The target was a phosphopantetheine-binding protein from Ktedonobacter.

Target sequence: MAKDSGQATVSSRVYEILRPYAEGIALTPETHLSDDLNIDSIELVEVGVALEKEFSNKRFTITGLKSCPTVQDLVKLVEQTVAAEQVQSV

Starting antibody Fv, numbered sequentially along each chain: VH: QVQLVQSGGGLVQPGGSLRVSCAASGFTSDASITDWVRQAPGKGFEWVGRSISESGDVTTEYAASVRGRFTISRHTSEDLLYLELNTVKTEDTAVYFCARWDFYYDDSTGRVKISQIWGQGTMVTVSS VL: DIQMTQSPSSVSASVGDRVIITCRASQGIGKSLAWYQQKPGRAPRLLIYDASTLHSGVPSRFSGRGSGTEFTLTINSLQPEDFATYYCQQRLGLPVTFGGGTKVEIK

Structure prediction before any mutation:
């Protein structure tokens, strides 16, 4: 719980971006974006644009998003991107 | 408002090369996906390849039937997509379409909108 | 590859008829299914995407249903301009694949 405070903040914001695609399906770290949420490659670009607006940083490319089959994979990608951006911002 | 205008095509002999073009105008989207799709005379559709344009990068994917023979390239200064057909075979005879997906963030709804448009098609005939 | 099986291959119908076209995916594709209309010598026209969402400018007599592996396109009251060939397309995975088409002809 305590060690996840920063990651939980990024995680919860990613979950909110994914919630419209869930349609009553519980979102878990193991939830599969395509098989469980029915997110296709077109909708992955939608998610990428939404992530860009939410995190006000460099674009989340479709190539990177395609490498994220699960919610956990996506959260990790966003956490890594946010962490790198915070180190560079002075 | 947005348009895809195709050009090129024509008659080519087996083993030859040909280039078809897809010119985009009026696009202001943050990202785009362009598919090349072909339709042999009197037949259905076969996906040929995809170009993904993001942050000045172009990544491509190809159908197994054309991988190694066809190349998708982009001329960044002119918003032109090329499909270069090399080592062509008679089974490559088809009308070639480009179809583009565009993505726009709609501030009023807080959602991303999707639109799709097709070029008019370009005939490629592979014949001795 | 995800195979799309479309039926029937053709249908003869009269103006005013209800026409139902079926598309089956070889594996679950959720709602990642589009329907296109094509007239001879022309580019396809998107009718429906996400299985049931009507594309802008498409008459409401067109409707789509389904998810997973089974999908239908319905033309509720066939009009003269609806005589065309219709294709389903899955867009979940690469290669993008299409059904074999259904030609709707005047009876």
């Amino acid at each position: 719980m305590a060690k996840d405070s920063g990651q939980a903040t990024v995680s919860s914001r990613v979950y909110e971006i994914l919630r419209p695609y869930a349609e009553g399906i519980a979102l878990t770290p193991e939830t599969h974006l395509s098989d469980d949420l029915n997110i296709d490659s077109i909708e992955l670009v939608e998610v990428g644009v939404a992530l860009e607006k939410e995190f006000s940083n460099k674009r989340f490319t479709i190539t990177g998003l395609k490498s994220c089959p699960t919610v956990q994979d996506l959260v990790k990608l966003v956490e890594q991107t946010v962490a790198a951006e915070q180190v560079q911002s002075v | 408002q947005v348009q895809l205008v195709q050009s090129g095509g024509g008659l080519v002999q087996p083993g030859g090369s040909l280039r078809v073009s897809c010119a985009a105008s009026g696009f202001t989207s943050d990202a785009s996906i362009t598919d090349w799709v072909r339709q042999a005379p009197g037949k259905g559709f076969e996906w040929v390849g995809r170009s993904i344009s993001e942050s000045g990068d172009v990544t491509t994917e190809y159908a197994a039937s054309v991988r190694g023979r066809f190349t998708i390239s982009r001329h960044t200064s002119e918003d032109l997509l090329y499909l270069e057909l090399n080592t062509v075979k008679t089974e490559d005879t088809a009308v070639y379409f480009c179809a583009r997906w565009d993505f726009y963030y709609d501030d009023s709804t807080g959602r991303v909108k999707i639109s799709q448009i097709w070029g008019q098609g370009t005939m490629v005939t592979v014949s001795s | 590859d995800i195979q799309m099986t479309q039926s029937p291959s053709s249908v003869s119908a009269s103006v005013g008829d209800r026409v139902i076209i079926t598309c089956r995916a070889s594996q679950g594709i959720g709602k990642s299914l589009a329907w296109y209309q094509q007239k001879p010598g022309r580019a396809p026209r998107l009718l429906i995407y996400d299985a049931s969402t009507l594309h802008s400018g498409v008459p409401s007599r067109f409707s789509g249903r389904g998810s997973g592996t089974e999908f239908t396109l319905t033309i509720n009251s066939l009009q003269p301009e609806d005589f065309a060939t219709y294709y389903c397309q899955q867009r979940l995975g690469l290669p993008v694949t299409f059904g074999g088409g259904t030609k709707v002809e005047i009876k």

All structures and binding outcomes described here came from computational prediction, not measurement.

## VH Y105R and VH I114V

The VH Y105R, VH I114V mutant looked like a step backward in predicted binding. Both CDR-H3 positions kept their partners, 105 against target Lys53 and 114 against target Glu46. Arginine may have sat poorly beside a positive lysine, or the shorter valine may have covered less surface. The starting design was kept.

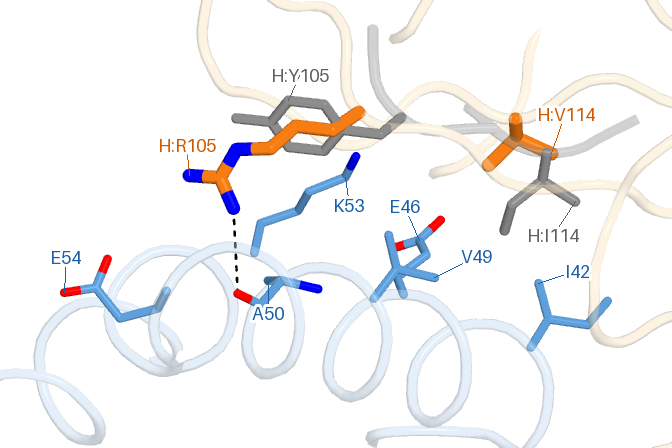
VH Y105R and I114V near target Glu46 and Lys53, with old side chains gray, new ones orange and target residues blue. The close-ups each come from a single predicted structure, whose polar contacts are dashed; a bond that most other predictions lack is treated as absent in the text.

## VH D30Q and VH V112H

For VH D30Q with VH V112H, the computed outcome against the starting design was a loss. VH Asp30 had been near the like-charged target Glu52, and VH Val112 had rested on target Glu46 and Val49. The mutant could not be placed reliably, so any cost of putting polar histidine beside Val49 remained a guess.

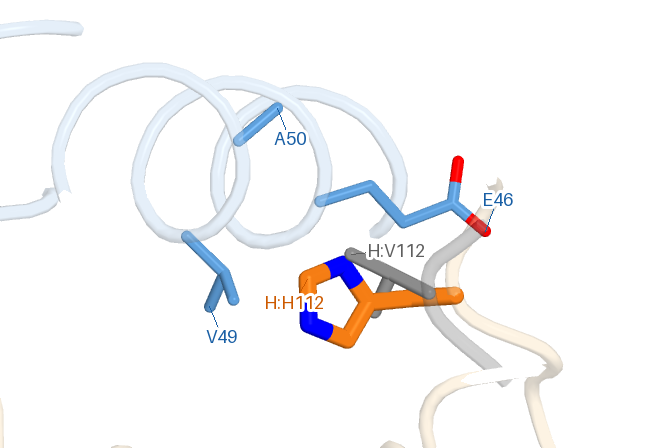
VH V112H, overlaid on the earlier design's pose, near target Glu46, Val49 and Ala50.

## VH F103Y and VL G30A

Next came VH F103Y and VL G30A, which were predicted to hurt binding. VH Tyr103 retained phenylalanine's contacts with target Ile42, Val45 and Glu46 and added a hydrogen bond to the Ile42 backbone. VL Ala30 leaned on target Asn38, which glycine had only grazed. These added contacts did not explain the loss.

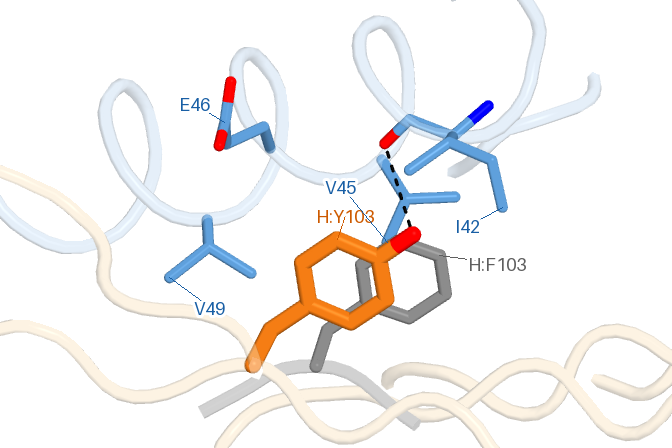
VH F103Y beside target Ile42, Val45, Glu46 and Val49.

## VH V112Y and VL R91V

When VH V112Y and VL R91V were examined together, modelled binding fell below that of the starting design. VH Tyr112 met target Glu46 and Val49, as valine had. In CDR-L3, VL Val91 traded arginine's salt bridge with target Asp40 for nonpolar contact with target Ile42, while VL Leu92 reached target Asn38. Either the bulkier ring or the lost contact with Asp40 could have been responsible.

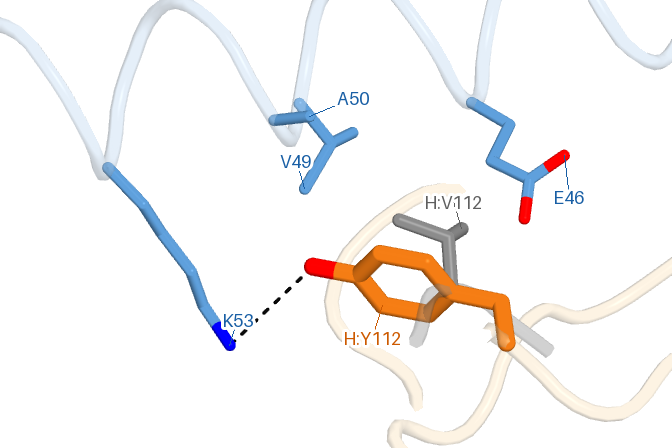
VH V112Y near target Glu46, Val49, Ala50 and Lys53.

## VH I114L and VL L92A

The mutant carrying VH I114L and VL L92A was expected to associate less readily than the starting design. VH Leu114 only brushed target Ile42 and Glu46, whereas isoleucine had sat firmly on Glu46. VL Ala92 touched target Asn38 instead of leucine's partner, Asp40. Looser packing at either site was a plausible cause.

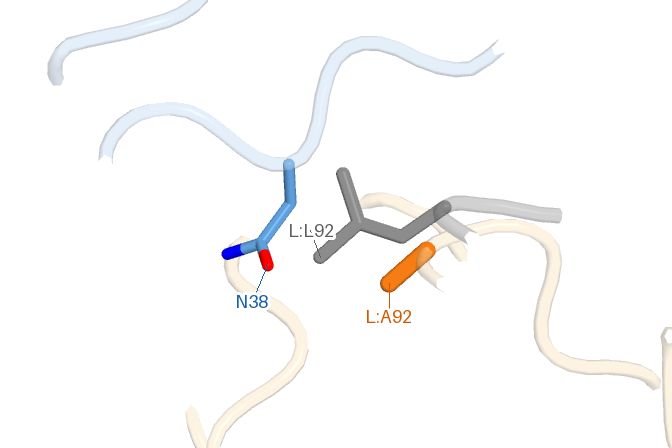
VL L92A near target Asn38, with the old binder overlaid on the new pose.

## VH I52L and VH Y105W

With VH I52L and VH Y105W, the predicted grip on the target stayed about the same. VH Leu52 preserved the hydrophobic contact with target Ile62. The larger VH Trp105 stayed on target Lys53 and also reached Ala50. Both conservative mutations seemed tolerated, but neither was adopted.

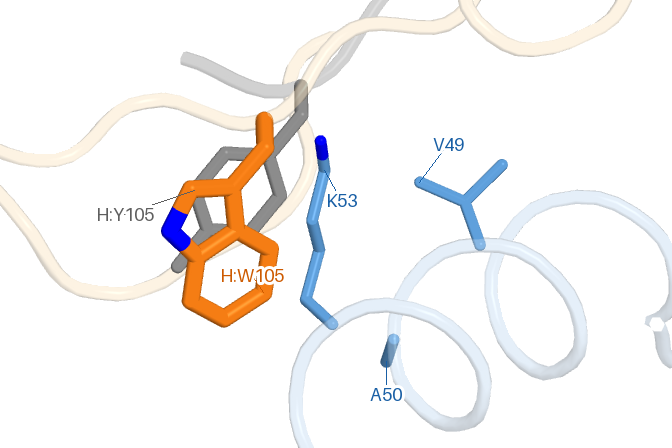
VH Y105W beside target Val49, Ala50 and Lys53.

## VH E54K and VL R91Y

The VH E54K, VL R91Y mutant looked like an improvement in the predictions. In CDR-H2, VH Glu54 had contacted target Thr61 and Ile62, with a hydrogen bond to the Ile62 backbone. Lysine instead lay along target Gly48, Val49 and Ile62, formed a salt bridge with Glu52 and hydrogen-bonded to the Phe60 backbone. Its long carbon chain and positive tip plausibly suited a nonpolar patch with an acidic edge.

VL Tyr91 gave up the salt bridge to target Asp40 but packed against both Asp40 and Ile42, whereas valine had reached only Ile42. Elsewhere, VH Asp57 gained hydrogen bonds to target Thr63, and VH Asp107 paired with target Lys53. Neither mutation could be credited alone, and both entered the best design so far.

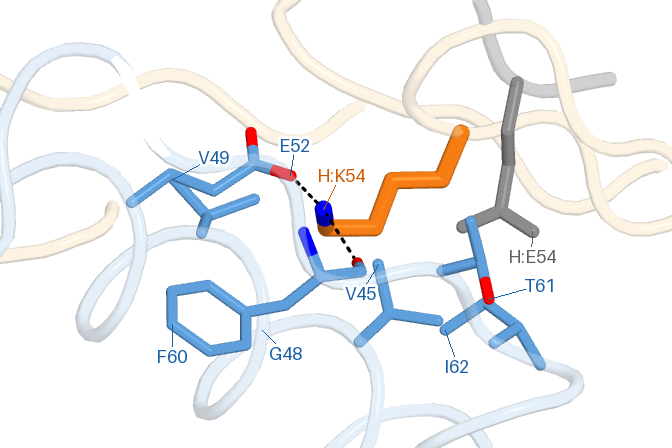
VH E54K among target Gly48, Val49, Glu52, Phe60, Thr61 and Ile62.

## VH G56D and VH V112Y

For VH G56D with VH V112Y, the computed outcome was a loss against the best design so far. VH Asp56, like glycine, hardly reached target Arg59. VH Tyr112 kept target Glu46 and Val49 but lost valine's contact with Ala50.

VL Tyr91 and Leu92 gained backbone hydrogen bonds to target Ser41, and VH Ile52 met target Val45. However, the hydrogen bonds from VH Ser55 to target Arg59 and from VH Asp57 to target Thr63 disappeared. Replacing a flexible glycine or enlarging position 112 may have shifted the fit, and neither mutation was kept.

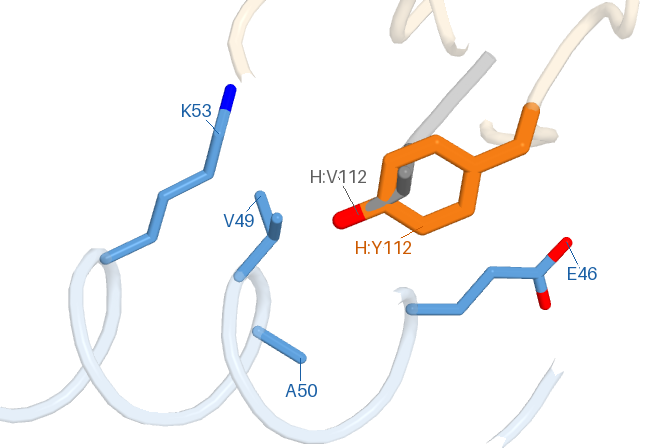
VH V112Y beside target Glu46, Val49, Ala50 and Lys53.

## VH R50K

VH R50K, tested alone, was predicted to help binding. Lysine kept arginine's positive charge and its hydrogen bond to target Ser41. Meanwhile, target Lys53 switched its salt bridge from VH Asp107 to VH Asp30. The slimmer side chain may have let the loops settle differently, though the contacts offered no clear explanation. This became the best design so far.

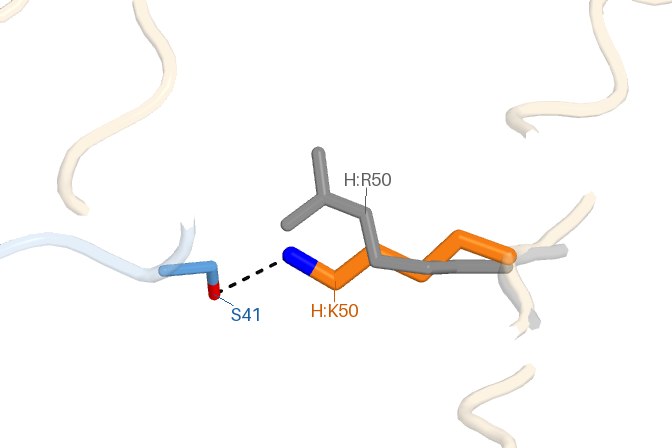
VH R50K beside target Ser41.

## VH F103Y and VH Y105F

When VH F103Y was combined with VH Y105F, modelled binding fell far below the best design so far. VH Tyr103 again kept target Ile42, Val45 and Glu46 and hydrogen-bonded to the Ile42 backbone, while VH Phe105 remained on target Lys53. The contacts did not account for so large a drop. Both Tyr103 mutants had now lost, suggesting that burying its hydroxyl might cost more than the new bond repaid.

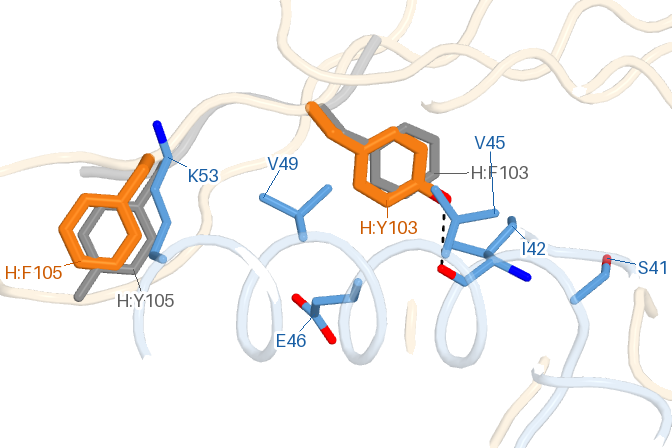
VH F103Y and Y105F near target Ile42, Val45, Glu46 and Lys53.

## VH F103M and VL G30D

The mutant carrying VH F103M and VL G30D was expected to associate far less readily than the best design so far. VH Met103 held target Ile42 and Val45 but lost Glu46. VL Asp30 pressed against target Asn38, which glycine had scarcely touched. Flexible methionine may have filled its site less well, or the added negative charge may have been unwelcome near target Asp40.

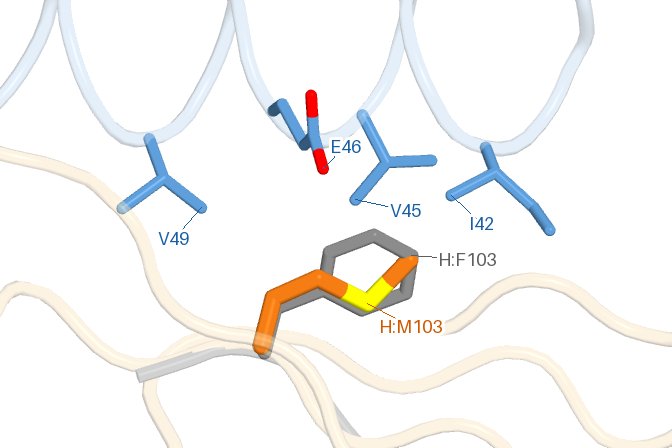
VH F103M near target Ile42, Val45, Glu46 and Val49.

## VH T59P and VH F103S

With VH T59P and VH F103S, the predicted grip was much worse, and no dependable binding position emerged. VH Thr59 had lightly touched target Ile62, Thr63 and Lys66, while VH Phe103 had covered target Ile42, Val45 and Glu46. Small, polar serine would probably leave that largely hydrophobic surface uncovered, and proline could have distorted the CDR-H2 backbone.

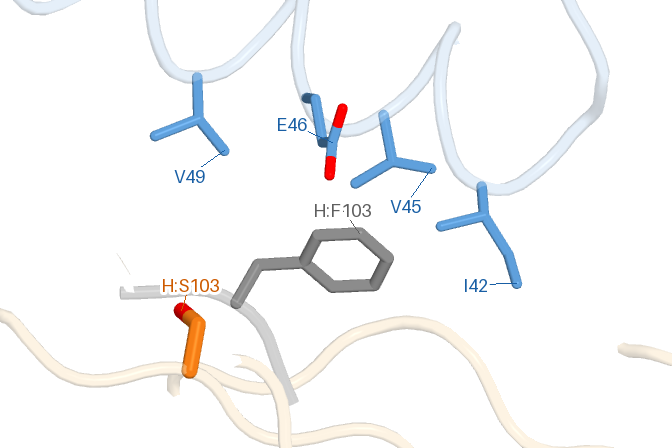
VH F103S, overlaid on the earlier design's pose, near target Ile42, Val45, Glu46 and Val49.

## VH I52R and VL G30E

The VH I52R, VL G30E mutant looked like a large step backward in predicted binding. VH Ile52 had rested on target Ile62, and VL Gly30 had skimmed target Asn38, but the mutant's placement was too uncertain to assign new contacts. A charged arginine would be a poor partner for Ile62, consistent with leucine having been tolerated there. The new glutamate could also have contributed.

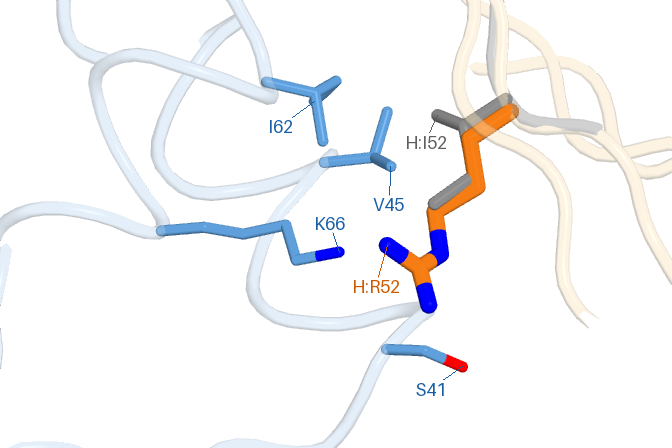
VH I52R near target Ser41, Val45, Ile62 and Lys66.

## VL S52R

For VL S52R, the computed outcome against the best design so far was a wash. Neither serine nor arginine at this CDR-L2 position made lasting contact with the target, so the added charge apparently had no partner. Serine was retained.

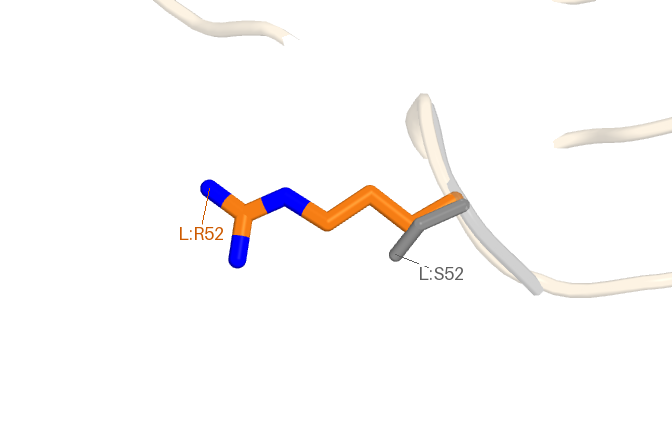
VL S52R, with no target residue close enough to be drawn.

## VH K54L and VH F103I

Next came VH K54L and VH F103I, which were predicted to help binding. VH Leu54 gave up lysine's salt bridge, backbone hydrogen bond and contacts with target Gly48 and Val49, and nestled against target Phe60 and Ile62. VH Ile103 kept target Val45 and Glu46 while exchanging Ile42 for Val49. Both branched side chains plausibly suited these nonpolar surfaces, so neither a charge at 54 nor a ring at 103 appeared essential.

Nearby, VH Ser55 gained a hydrogen bond to the target's Phe60 backbone, VH Asp57 packed on target Ile62, and VH Thr59 hydrogen-bonded to target Lys66. VH Asp30 lost its contacts with target Val49 and Lys53. The two mutations, whose effects could not be separated, joined the best design so far.

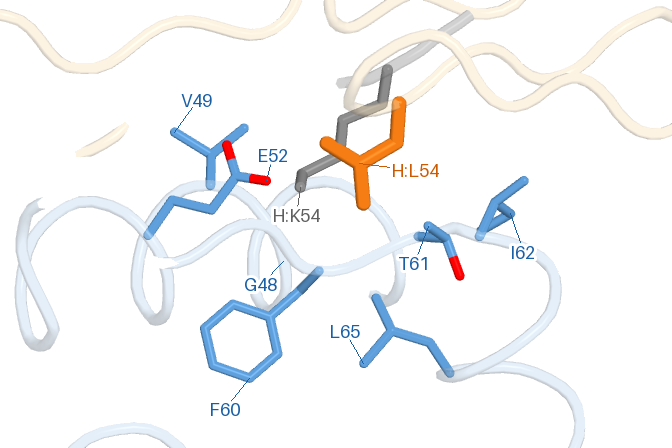
VH K54L among target Gly48, Val49, Glu52, Phe60 and Ile62.

## VH Y104W

When VH Y104W was examined, modelled binding was level with the best design so far. Tryptophan, like tyrosine, only grazed target Val49, so its larger ring apparently added little useful surface. Tyrosine stayed.

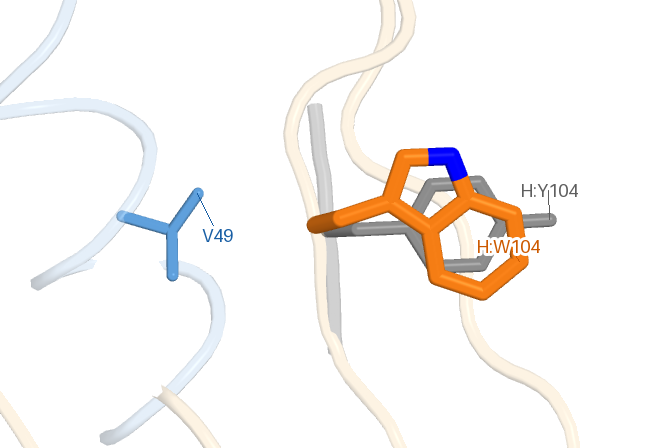
VH Y104W near target Val49.

## VH I114L

The VH I114L mutant was expected to associate about as readily as the best design so far. Leucine kept target Glu46 but lost isoleucine's contact with target Ile42, and it was not adopted. This result hinted that VL L92A had driven the earlier paired loss, although the surrounding design had since changed.

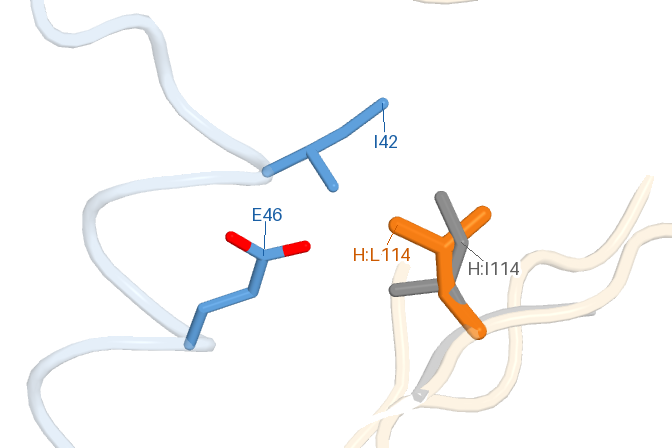
VH I114L beside target Ile42 and Glu46.

## What the predictions favored

The best design overall carried VH R50K, VH E54L, VH F103I and VL R91Y. It had a confidently modelled interface and far better predicted binding than the starting design.

Final sequence: VH: QVQLVQSGGGLVQPGGSLRVSCAASGFTSDASITDWVRQAPGKGFEWVGKSISLSGDVTTEYAASVRGRFTISRHTSEDLLYLELNTVKTEDTAVYFCARWDIYYDDSTGRVKISQIWGQGTMVTVSS VL: DIQMTQSPSSVSASVGDRVIITCRASQGIGKSLAWYQQKPGRAPRLLIYDASTLHSGVPSRFSGRGSGTEFTLTINSLQPEDFATYYCQQYLGLPVTFGGGTKVEIK

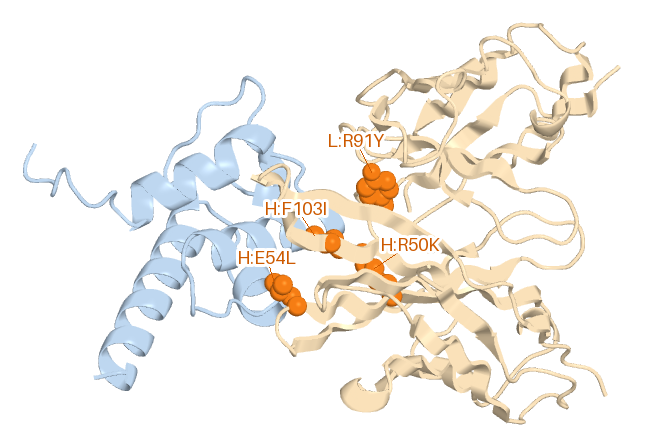
The final complex, with the target pale blue, the binder pale orange and side chains that differ from the start shown as orange spheres.

The predictions favored nonpolar cover for two patches on the target. The helical face bearing Ile42, Val45, Glu46 and Val49 took branched aliphatic side chains at VH 33, 103, 112 and 114, with VH Trp101 and VL Tyr91 placing aromatic rings on Ile42. The patch at Phe60 and Ile62 suited isoleucine or leucine at VH 52 and leucine at VH 54.

Polar partners surrounded these patches. Lysine was preferred over arginine at VH 50, facing target Ser41. VH Ser55, Asp57 and Thr59 hydrogen-bonded along the target from Phe60 to Lys66, and VL Ser32 and Leu92 met target Asp40. Salt bridges joined VH Glu61, VH Asp107 and VL Lys31 to target Lys66, Lys53 and Glu23, respectively.

The predictions disfavored mutants with larger rings at VH 112, with tyrosine, methionine or serine at VH 103, with arginine at VH 52 or 105, or with replacements for the glycines at VH 56 and VL 30. All of these came in pairs, so each warning was tentative. Enlarging side chains that scarcely reached the target, at VH 104 and VL 52, brought no predicted benefit.